Student: The target is an endonuclease/exonuclease/phosphatase family protein from Bacillaceae.

Target sequence: MLKILTWNINKGGSLQRINSIGQQINKHSADIVLLSEYWCGDKGVELQKQLSEYGYDYIVTSNGQPKQNHLLFASRYPFDVIPSSYQREKNKERWLEIKLIQQDLHILGIHIPTSQDNKTFG

Starting nanobody: QVQLVESGGGSVQAGGSLRLSCAASGQTSSLLAMGWFRQAPGKEREGVAALNTYDGKTYYADSVKGRFTVSLDNAKNTVYLQMNSLKPEDTALYYCAAGRTLLPKRIPKAAFQYWGQGTQVTVSA

Co-folded model of the target and the binder:
Amino acid sequence: MLKILTWNINKGGSLQRINSIGQQINKHSADIVLLSEYWCGDKGVELQKQLSEYGYDYIVTSNGQPKQNHLLFASRYPFDVIPSSYQREKNKERWLEIKLIQQDLHILGIHIPTSQDNKTFG
Amino acid sequence: QVQLVESGGGSVQAGGSLRLSCAASGQTSSLLAMGWFRQAPGKEREGVAALNTYDGKTYYADSVKGRFTVSLDNAKNTVYLQMNSLKPEDTALYYCAAGRTLLPKRIPKAAFQYWGQGTQVTVSA
Repeated sequence: MLKILTWNINKGGSLQRINSIGQQINKHSADIVLLSEYWCGDKGVELQKQLSEYGYDYIVTSNGQPKQNHLLFASRYPFDVIPSSYQREKNKERWLEIKLIQQDLHILGIHIPTSQDNKTFG
Repeated sequence: QVQLVESGGGSVQAGGSLRLSCAASGQTSSLLAMGWFRQAPGKEREGVAALNTYDGKTYYADSVKGRFTVSLDNAKNTVYLQMNSLKPEDTALYYCAAGRTLLPKRIPKAAFQYWGQGTQVTVSA
């Protein structure tokens, strides 16, 4: 049975909050983690390092601009990233699909934009 | 947005050396990986050498270990590929690539979101 954790981390916040997020993910012991509102930067790097330390050796983020809400998959199992015919040029950071190789299972992450999110890009 | 510009390709005899450069510009502060792929005619693009920009850890394809060295000049946002002891089978179009994830044990294309236009390396017998 695969355990999937999904969490909107609201850009991550302080370093203390990043550490708390990492510890909660580790405590939950999910096989697959899908984070939304992941932001690139020093705190995002720290979270990826913690996920790797906790055994999530397979990490990918959505494509797009640095100052955007991204999706991040972290997995204990290897996966391929699946190019999507639905990926739009303007909102590609809000769509991320993986295929778990050994399980032959597709997982699609989507983050639906709000009017507030549209105003913060640029 | 990140732009990557390669230089340093050319023709060389077997046993020779070349140094490729790739200058990154734009929003480079979020990049976690930089490196090099290559594509020979009729073959799929393959990872050659890459590094994590955060801690400098490097990764190499088995076919180039001991001959190629990838390095980064953080001040110039420039990644280099030093290619020594070149062989005719190294002939390919070499692409610079950059991405936003830490590299695992290999150099997967999925980790890289930004790509250069490519620079040709030709190694004659």

Tutor: All structures and effects on binding here are computed, so they are plausible estimates rather than measurements.

Student: Numbering sequentially along each chain, the first trial makes the nanobody swaps L32->G and L102->T. What do those leucines touch?

Tutor: L32, in CDR1, rests against the target's helical V45. L102, in CDR3, lies against target Q48 and K49, and its backbone hydrogen-bonds to Q48. The pair is predicted to be damaging, and no reliable pose emerges. Smaller residues may leave the helix poorly covered, though either swap could be responsible. The starting sequence remains the working design.

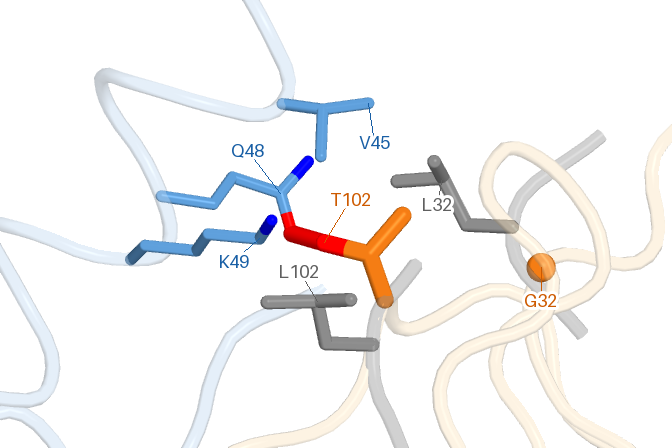
L32->G and L102->T near target V45, Q48 and K49, with old side chains gray, new ones orange and target residues blue. The close-ups each come from a single predicted structure, whose polar contacts are dashed; some don't hold up in repeat predictions, and the text doesn't count them.

Student: What about Y54->F with Y114->F?

Tutor: Y54, in CDR2, contacts target V45 and K49, while Y114, in CDR3, only grazes target G64. The swaps are predicted to be tolerated. F54 keeps K49 but leaves V45, and F114 settles against target N63. Neither hydroxyl seems essential, but with no advantage the working design stays put.

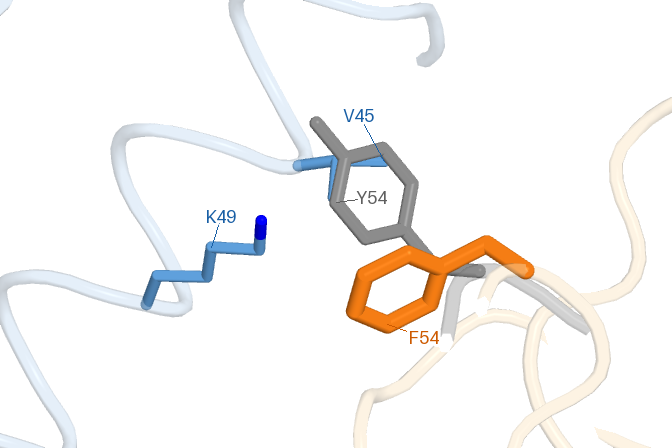
Y54->F beside target V45 and K49.

Student: Next come T101->S and P104->A, both in CDR3.

Tutor: T101 sits against the target's strand residues I59 and V60, and P104 brushes target D57. This is a predicted gain, and both swaps enter the working design. S101 hydrogen-bonds to the backbone of target I59 and T61, and A104 meets D57 more fully, although Y54 loses V45. Dropping threonine's methyl may let the hydroxyl reach the strand, and removing proline may relax the loop. The credit can't be divided.

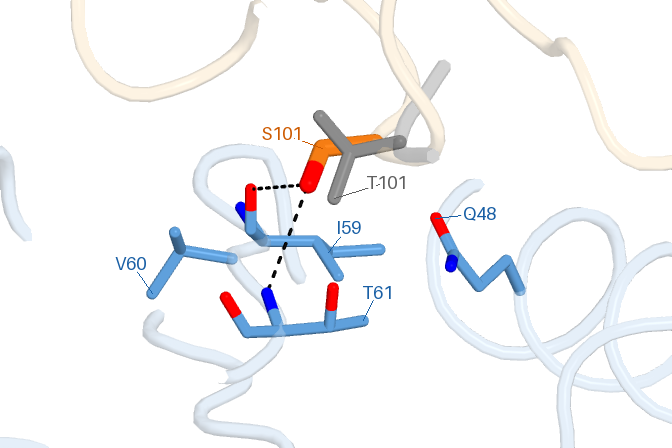
T101->S with target Q48, I59, V60 and T61.

Student: And K105->R with A110->S, in the same loop?

Tutor: K105 forms a salt bridge with target D57, and A110 touches target V81. Predicted binding is stronger, so both are carried forward. R105 keeps the bridge and also lies against D57, while S110 contacts target F79 instead of V81. Elsewhere, binder Q27 hydrogen-bonds to Q65, S30 meets P66, and Y54 regains V45. Arginine's broad charged tip may suit the aspartate, but the serine could matter as much.

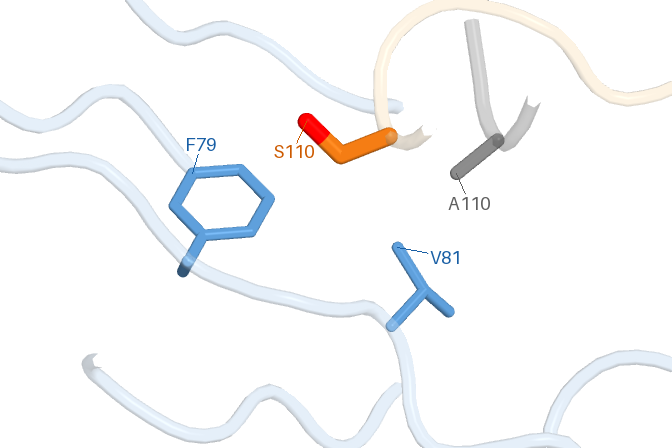
A110->S beside target F79 and V81.

Student: How do Y54->H and S101->Q fare?

Tutor: In the working design, Y54 touches target V45, and S101 nestles against target I59 and hydrogen-bonds to its backbone. Predicted affinity decreases, so neither is kept. H54 still reaches V45. Q101 contacts I59 and V60 and hydrogen-bonds to T61, but the bond to I59's backbone goes, as does binder S30's contact with P66. Glutamine may be too long for the close approach serine allows, though the histidine could contribute.

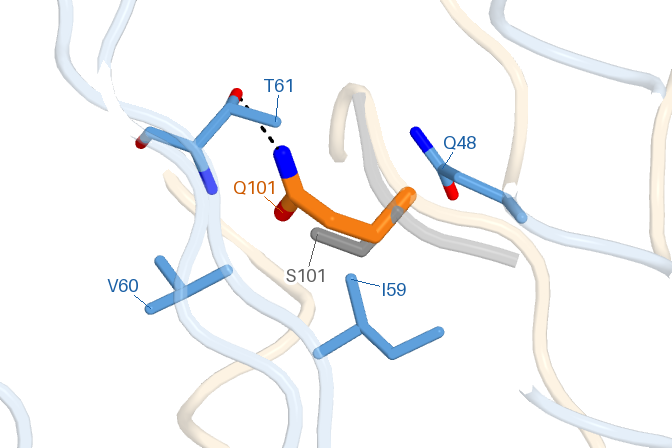
S101->Q with target Q48, I59, V60 and T61.

Student: What happens with R100->K and L102->F?

Tutor: Both old residues hydrogen-bond through their backbones to target Q48. R100 also bonds to the backbone of target G64, and L102 covers Q48 and K49. The pair is predicted to be harmless but no better, and isn't adopted. All those contacts survive, and K100 adds a hydrogen bond to target N63, while S101 fits less snugly against I59. Lysine presumably supplies a similar long, positive donor, and the helix seems to have room for a ring.

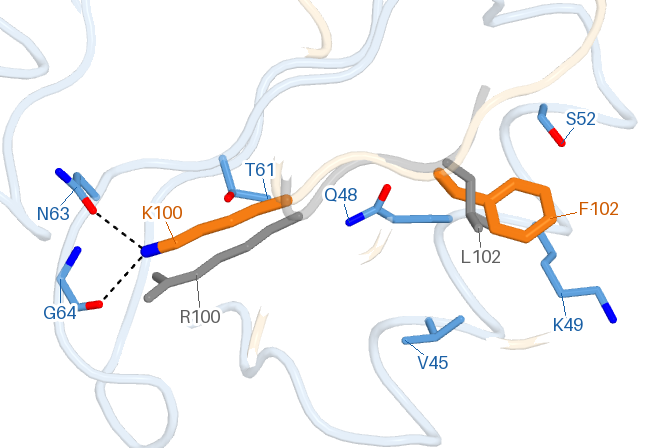
R100->K and L102->F among target residues including Q48, K49, N63 and G64.

Student: What does S110->D do by itself?

Tutor: S110 lies against target F79. The swap brings a large predicted loss and is discarded. D110 sits by target V81 instead. Binder L32 and R100 pick up contacts with Q48 and C40, but Q27 loses its bond to Q65, S30 leaves P66, and S101 loses its bond to I59. A carboxylate is costly to strip of water beside hydrophobic residues, which probably unsettles the wider interface.

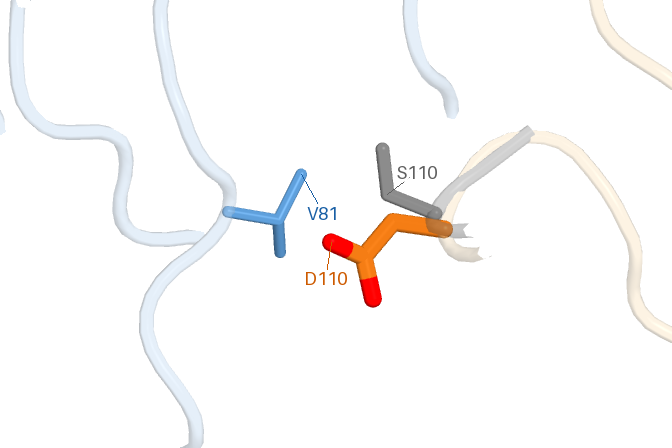
S110->D near target V81, with the old binder laid onto the new pose.

Student: Then there is Q27->L with A111->W.

Tutor: Q27, in CDR1, hydrogen-bonds to target Q65, and A111, in CDR3, only skims target I59. Predicted binding is weaker, and the working design stands. L27 has no lasting contact. W111 spreads across target I59, V60 and F79 and bonds to I59's backbone, but the nanobody shifts, pulling S30 from P66 and Y54 from V45. The ring may gain its contacts by displacing others, and losing Q27's bond may add to the cost.

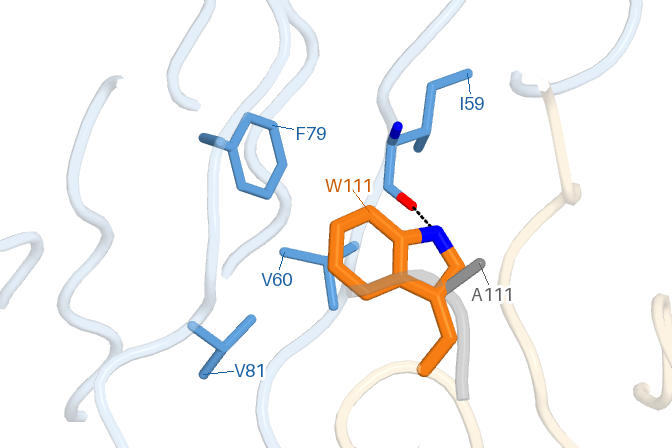
A111->W with target I59, V60, F79 and V81.

Student: How about R100->D and L102->Q?

Tutor: R100 links target Q48 and G64, and L102 lies along target Q48 and K49. Predicted affinity decreases sharply, with no credible pose, so both are dropped. Aspartate is short and can't donate a side-chain hydrogen bond to a backbone carbonyl, making it a plausible culprit. Glutamine's share is unknown.

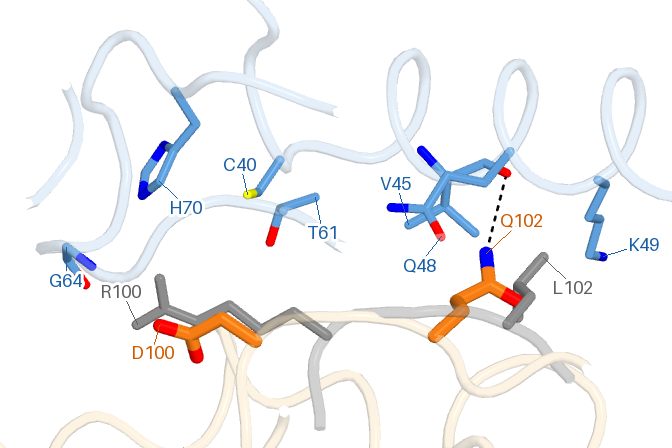
R100->D and L102->Q among target residues including Q48, K49 and G64.

Student: Another trial pairs L32->S with A104->P.

Tutor: L32 covers target V45, and A104 touches target D57. This is predicted to be very damaging, and is rejected. The nanobody finds no dependable placement. Serine offers little hydrophobic surface to a valine, and proline may stiffen CDR3 unfavorably. The starting design does dock with P104, which casts some suspicion on the serine.

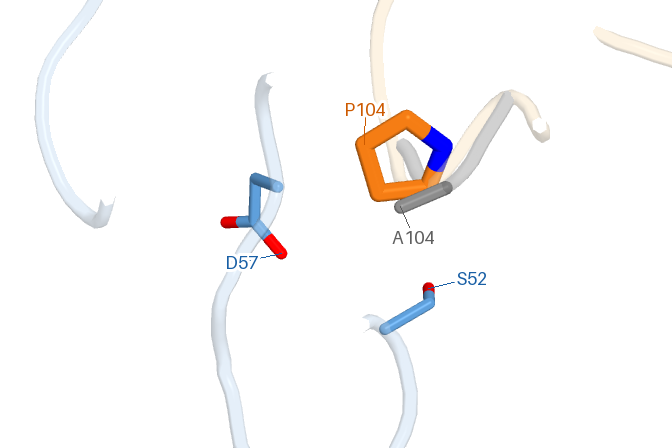
A104->P near target S52 and D57.

Student: What follows from R100->Q and Y114->R?

Tutor: R100 bonds to target Q48 and G64, and Y114 currently hydrogen-bonds to target N63. The result is a predicted loss, so neither stays. Q100 keeps the backbone bond to Q48, but reaches target T61 in place of G64. R114 gives up N63 and lands near the target's positively charged K92. Shorter reach and charge repulsion could both hurt, despite a new salt bridge from binder R106 to D57.

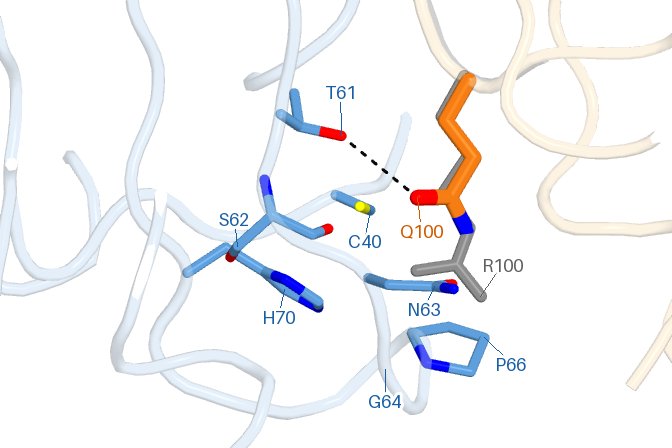
R100->Q with target residues including T61, N63 and G64.

Student: And L32->E together with P108->D?

Tutor: L32 sits on target V45, and P108, in CDR3, leans against target Y58. Predicted binding is far weaker, with no trustworthy pose, and the working design is unchanged. Both swaps put a negative charge where a nonpolar contact was, and D108 may also be repelled by target D57. Either might be enough.

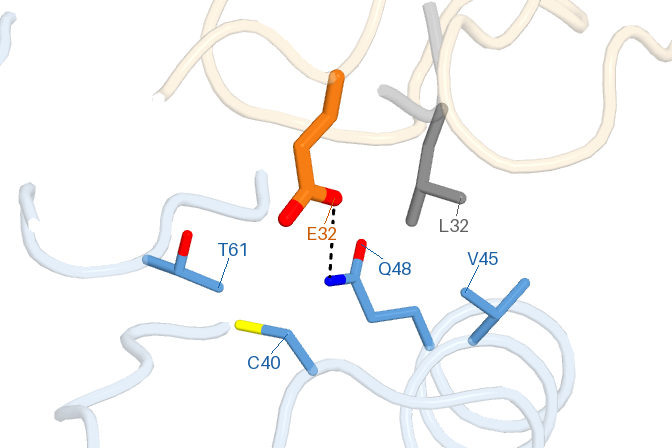
L32->E near target C40, V45, Q48 and T61.

Student: What about R105->I and R106->I?

Tutor: R105 forms the salt bridge with target D57, while R106 lies along target Y58 and hydrogen-bonds to it. The pair is predicted to be severely harmful and is set aside. No convincing complex forms. Isoleucine can provide neither charge pairing nor side-chain hydrogen bonds, so this patch probably needs polar partners, though the arginines' separate roles are unresolved.

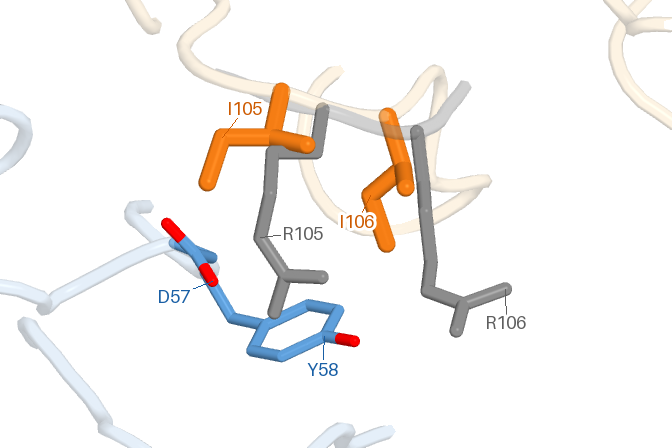
R105->I and R106->I beside target D57 and Y58.

Student: How does L32->G fare alongside R100->H?

Tutor: L32 contacts target V45, and R100 spans target Q48 and G64. There is a large predicted loss and no reliable pose, so neither is retained. Glycine removes the hydrophobic contact, and histidine lacks arginine's reach and steady charge. Every trial replacing L32 loses the pose, which suggests it matters, although another swap always accompanies it.

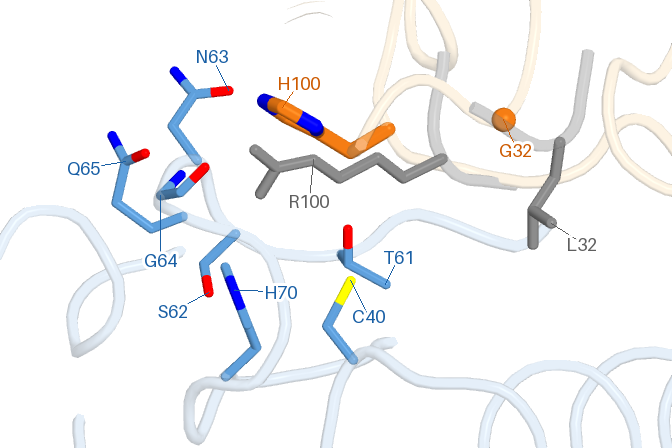
L32->G and R100->H, with target residues including T61, N63 and G64.

Student: What does P108->L do alone?

Tutor: P108 rests on target Y58. Predicted affinity decreases steeply, and proline stays. L108 touches both Y58 and D57, but the nanobody shifts. Although R100 and S101 find new backbone partners in target T61 and V60, A104 leaves D57 and S30 leaves P66. Being nonpolar seems insufficient here; proline's compact, rigid ring may hold the loop in shape.

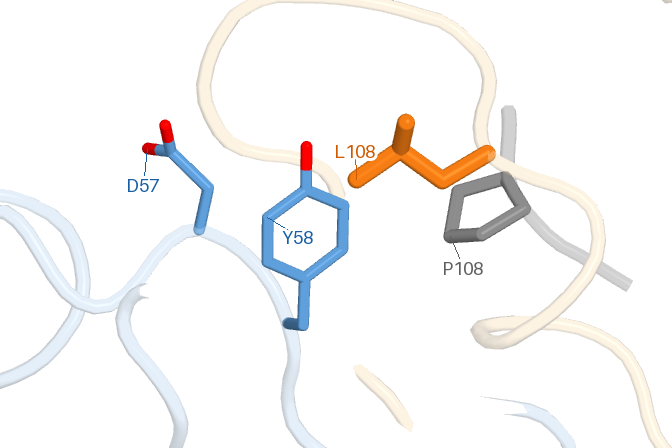
P108->L beside target D57 and Y58.

Student: Next are Y54->I and A104->H.

Tutor: Y54 touches target V45, and A104 touches target D57. Predicted binding is essentially unchanged, and the working design remains. I54 only brushes V45 and K49, while H104 meets target S52 and hydrogen-bonds to D57. Binder R106 gains a salt bridge to D57, and Q113 a hydrogen bond to T61. Both positions may be permissive, or a gain may offset a loss.

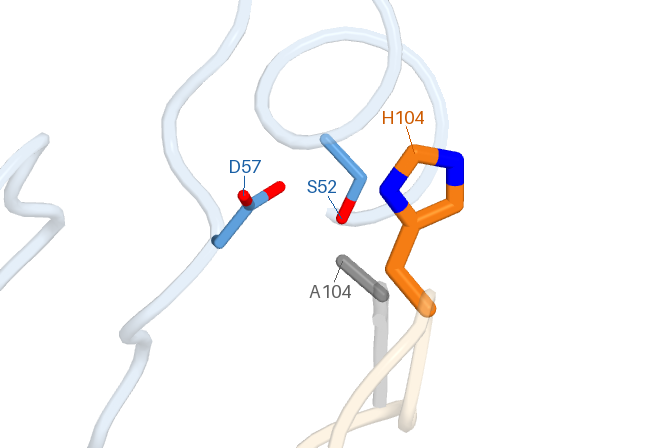
A104->H beside target S52 and D57.

Student: And the single swap A111->V?

Tutor: A111 makes only glancing contact with target I59. The swap is predicted to be highly damaging and isn't kept. V111 also just grazes I59, so the contacts don't explain it. Perhaps a branched side chain disturbs the fold of CDR3.

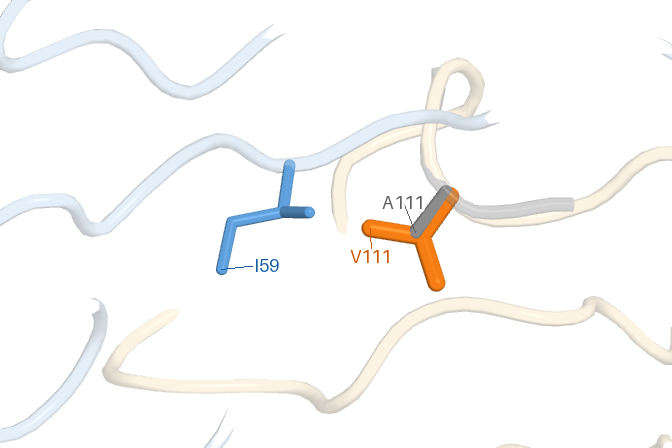
A111->V beside target I59.

Student: What about L102->N?

Tutor: L102 lies against target Q48 and K49, with its backbone bonded to Q48. The swap is predicted to be advantageous and joins the working design. N102 preserves those contacts and adds a hydrogen bond to target S52. Asparagine is close to leucine in size, so it probably fills the same space while offering the serine a polar partner. This lone swap also cautions against blaming polarity at 102 for the earlier paired losses.

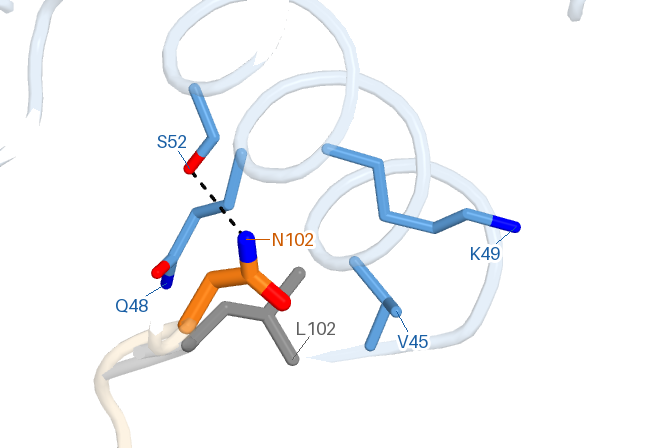
L102->N with target V45, Q48, K49 and S52.

Student: Which design is best overall?

Tutor: The one carrying T101->S, L102->N, P104->A, K105->R and A110->S, all in CDR3. Its predicted binding is far stronger than the start's, with moderate confidence in the modelled interface.

Final sequence: QVQLVESGGGSVQAGGSLRLSCAASGQTSSLLAMGWFRQAPGKEREGVAALNTYDGKTYYADSVKGRFTVSLDNAKNTVYLQMNSLKPEDTALYYCAAGRSNLARRIPKSAFQYWGQGTQVTVSA

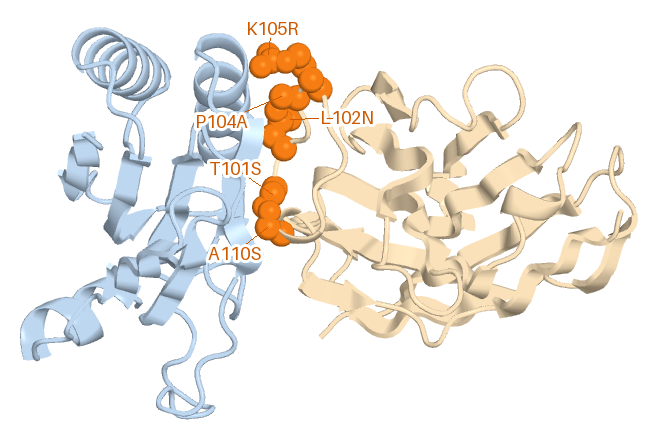
The whole final complex, with the target pale blue, the binder pale orange and side chains that differ from the start as orange spheres.

Student: So what does this target want from a binder?

Tutor: The predictions favor an interface carried mainly by CDR3. At the target's helix, they favor leucine at binder position 32 against V45, and asparagine at 102 to cover Q48 and K49 while bonding to S52. Position 100 appears to need a long positive side chain, arginine or lysine, reaching target G64.

Along the target's strand, they favor a small hydroxyl at 101 for the I59 backbone, arginines at 105 and 106 for D57 and Y58, and proline at 108 against Y58. Small uncharged residues suit 110 and 111, with serine by F79 and alanine by I59. Around the rim, binder Q27, S30 and Y114 meet target Q65, P66 and N63, while positions 54 and 104 allow some variety.

The clearest things to avoid, each shown by a single swap, are aspartate at 110, leucine at 108 and valine at 111. Paired swaps also argue against shrinking or charging L32, shortening R100, stripping the arginines at 105 and 106, or placing a positive charge at 114 near target K92. In these predictions, extra contacts are a poor bargain when they push the nanobody out of position.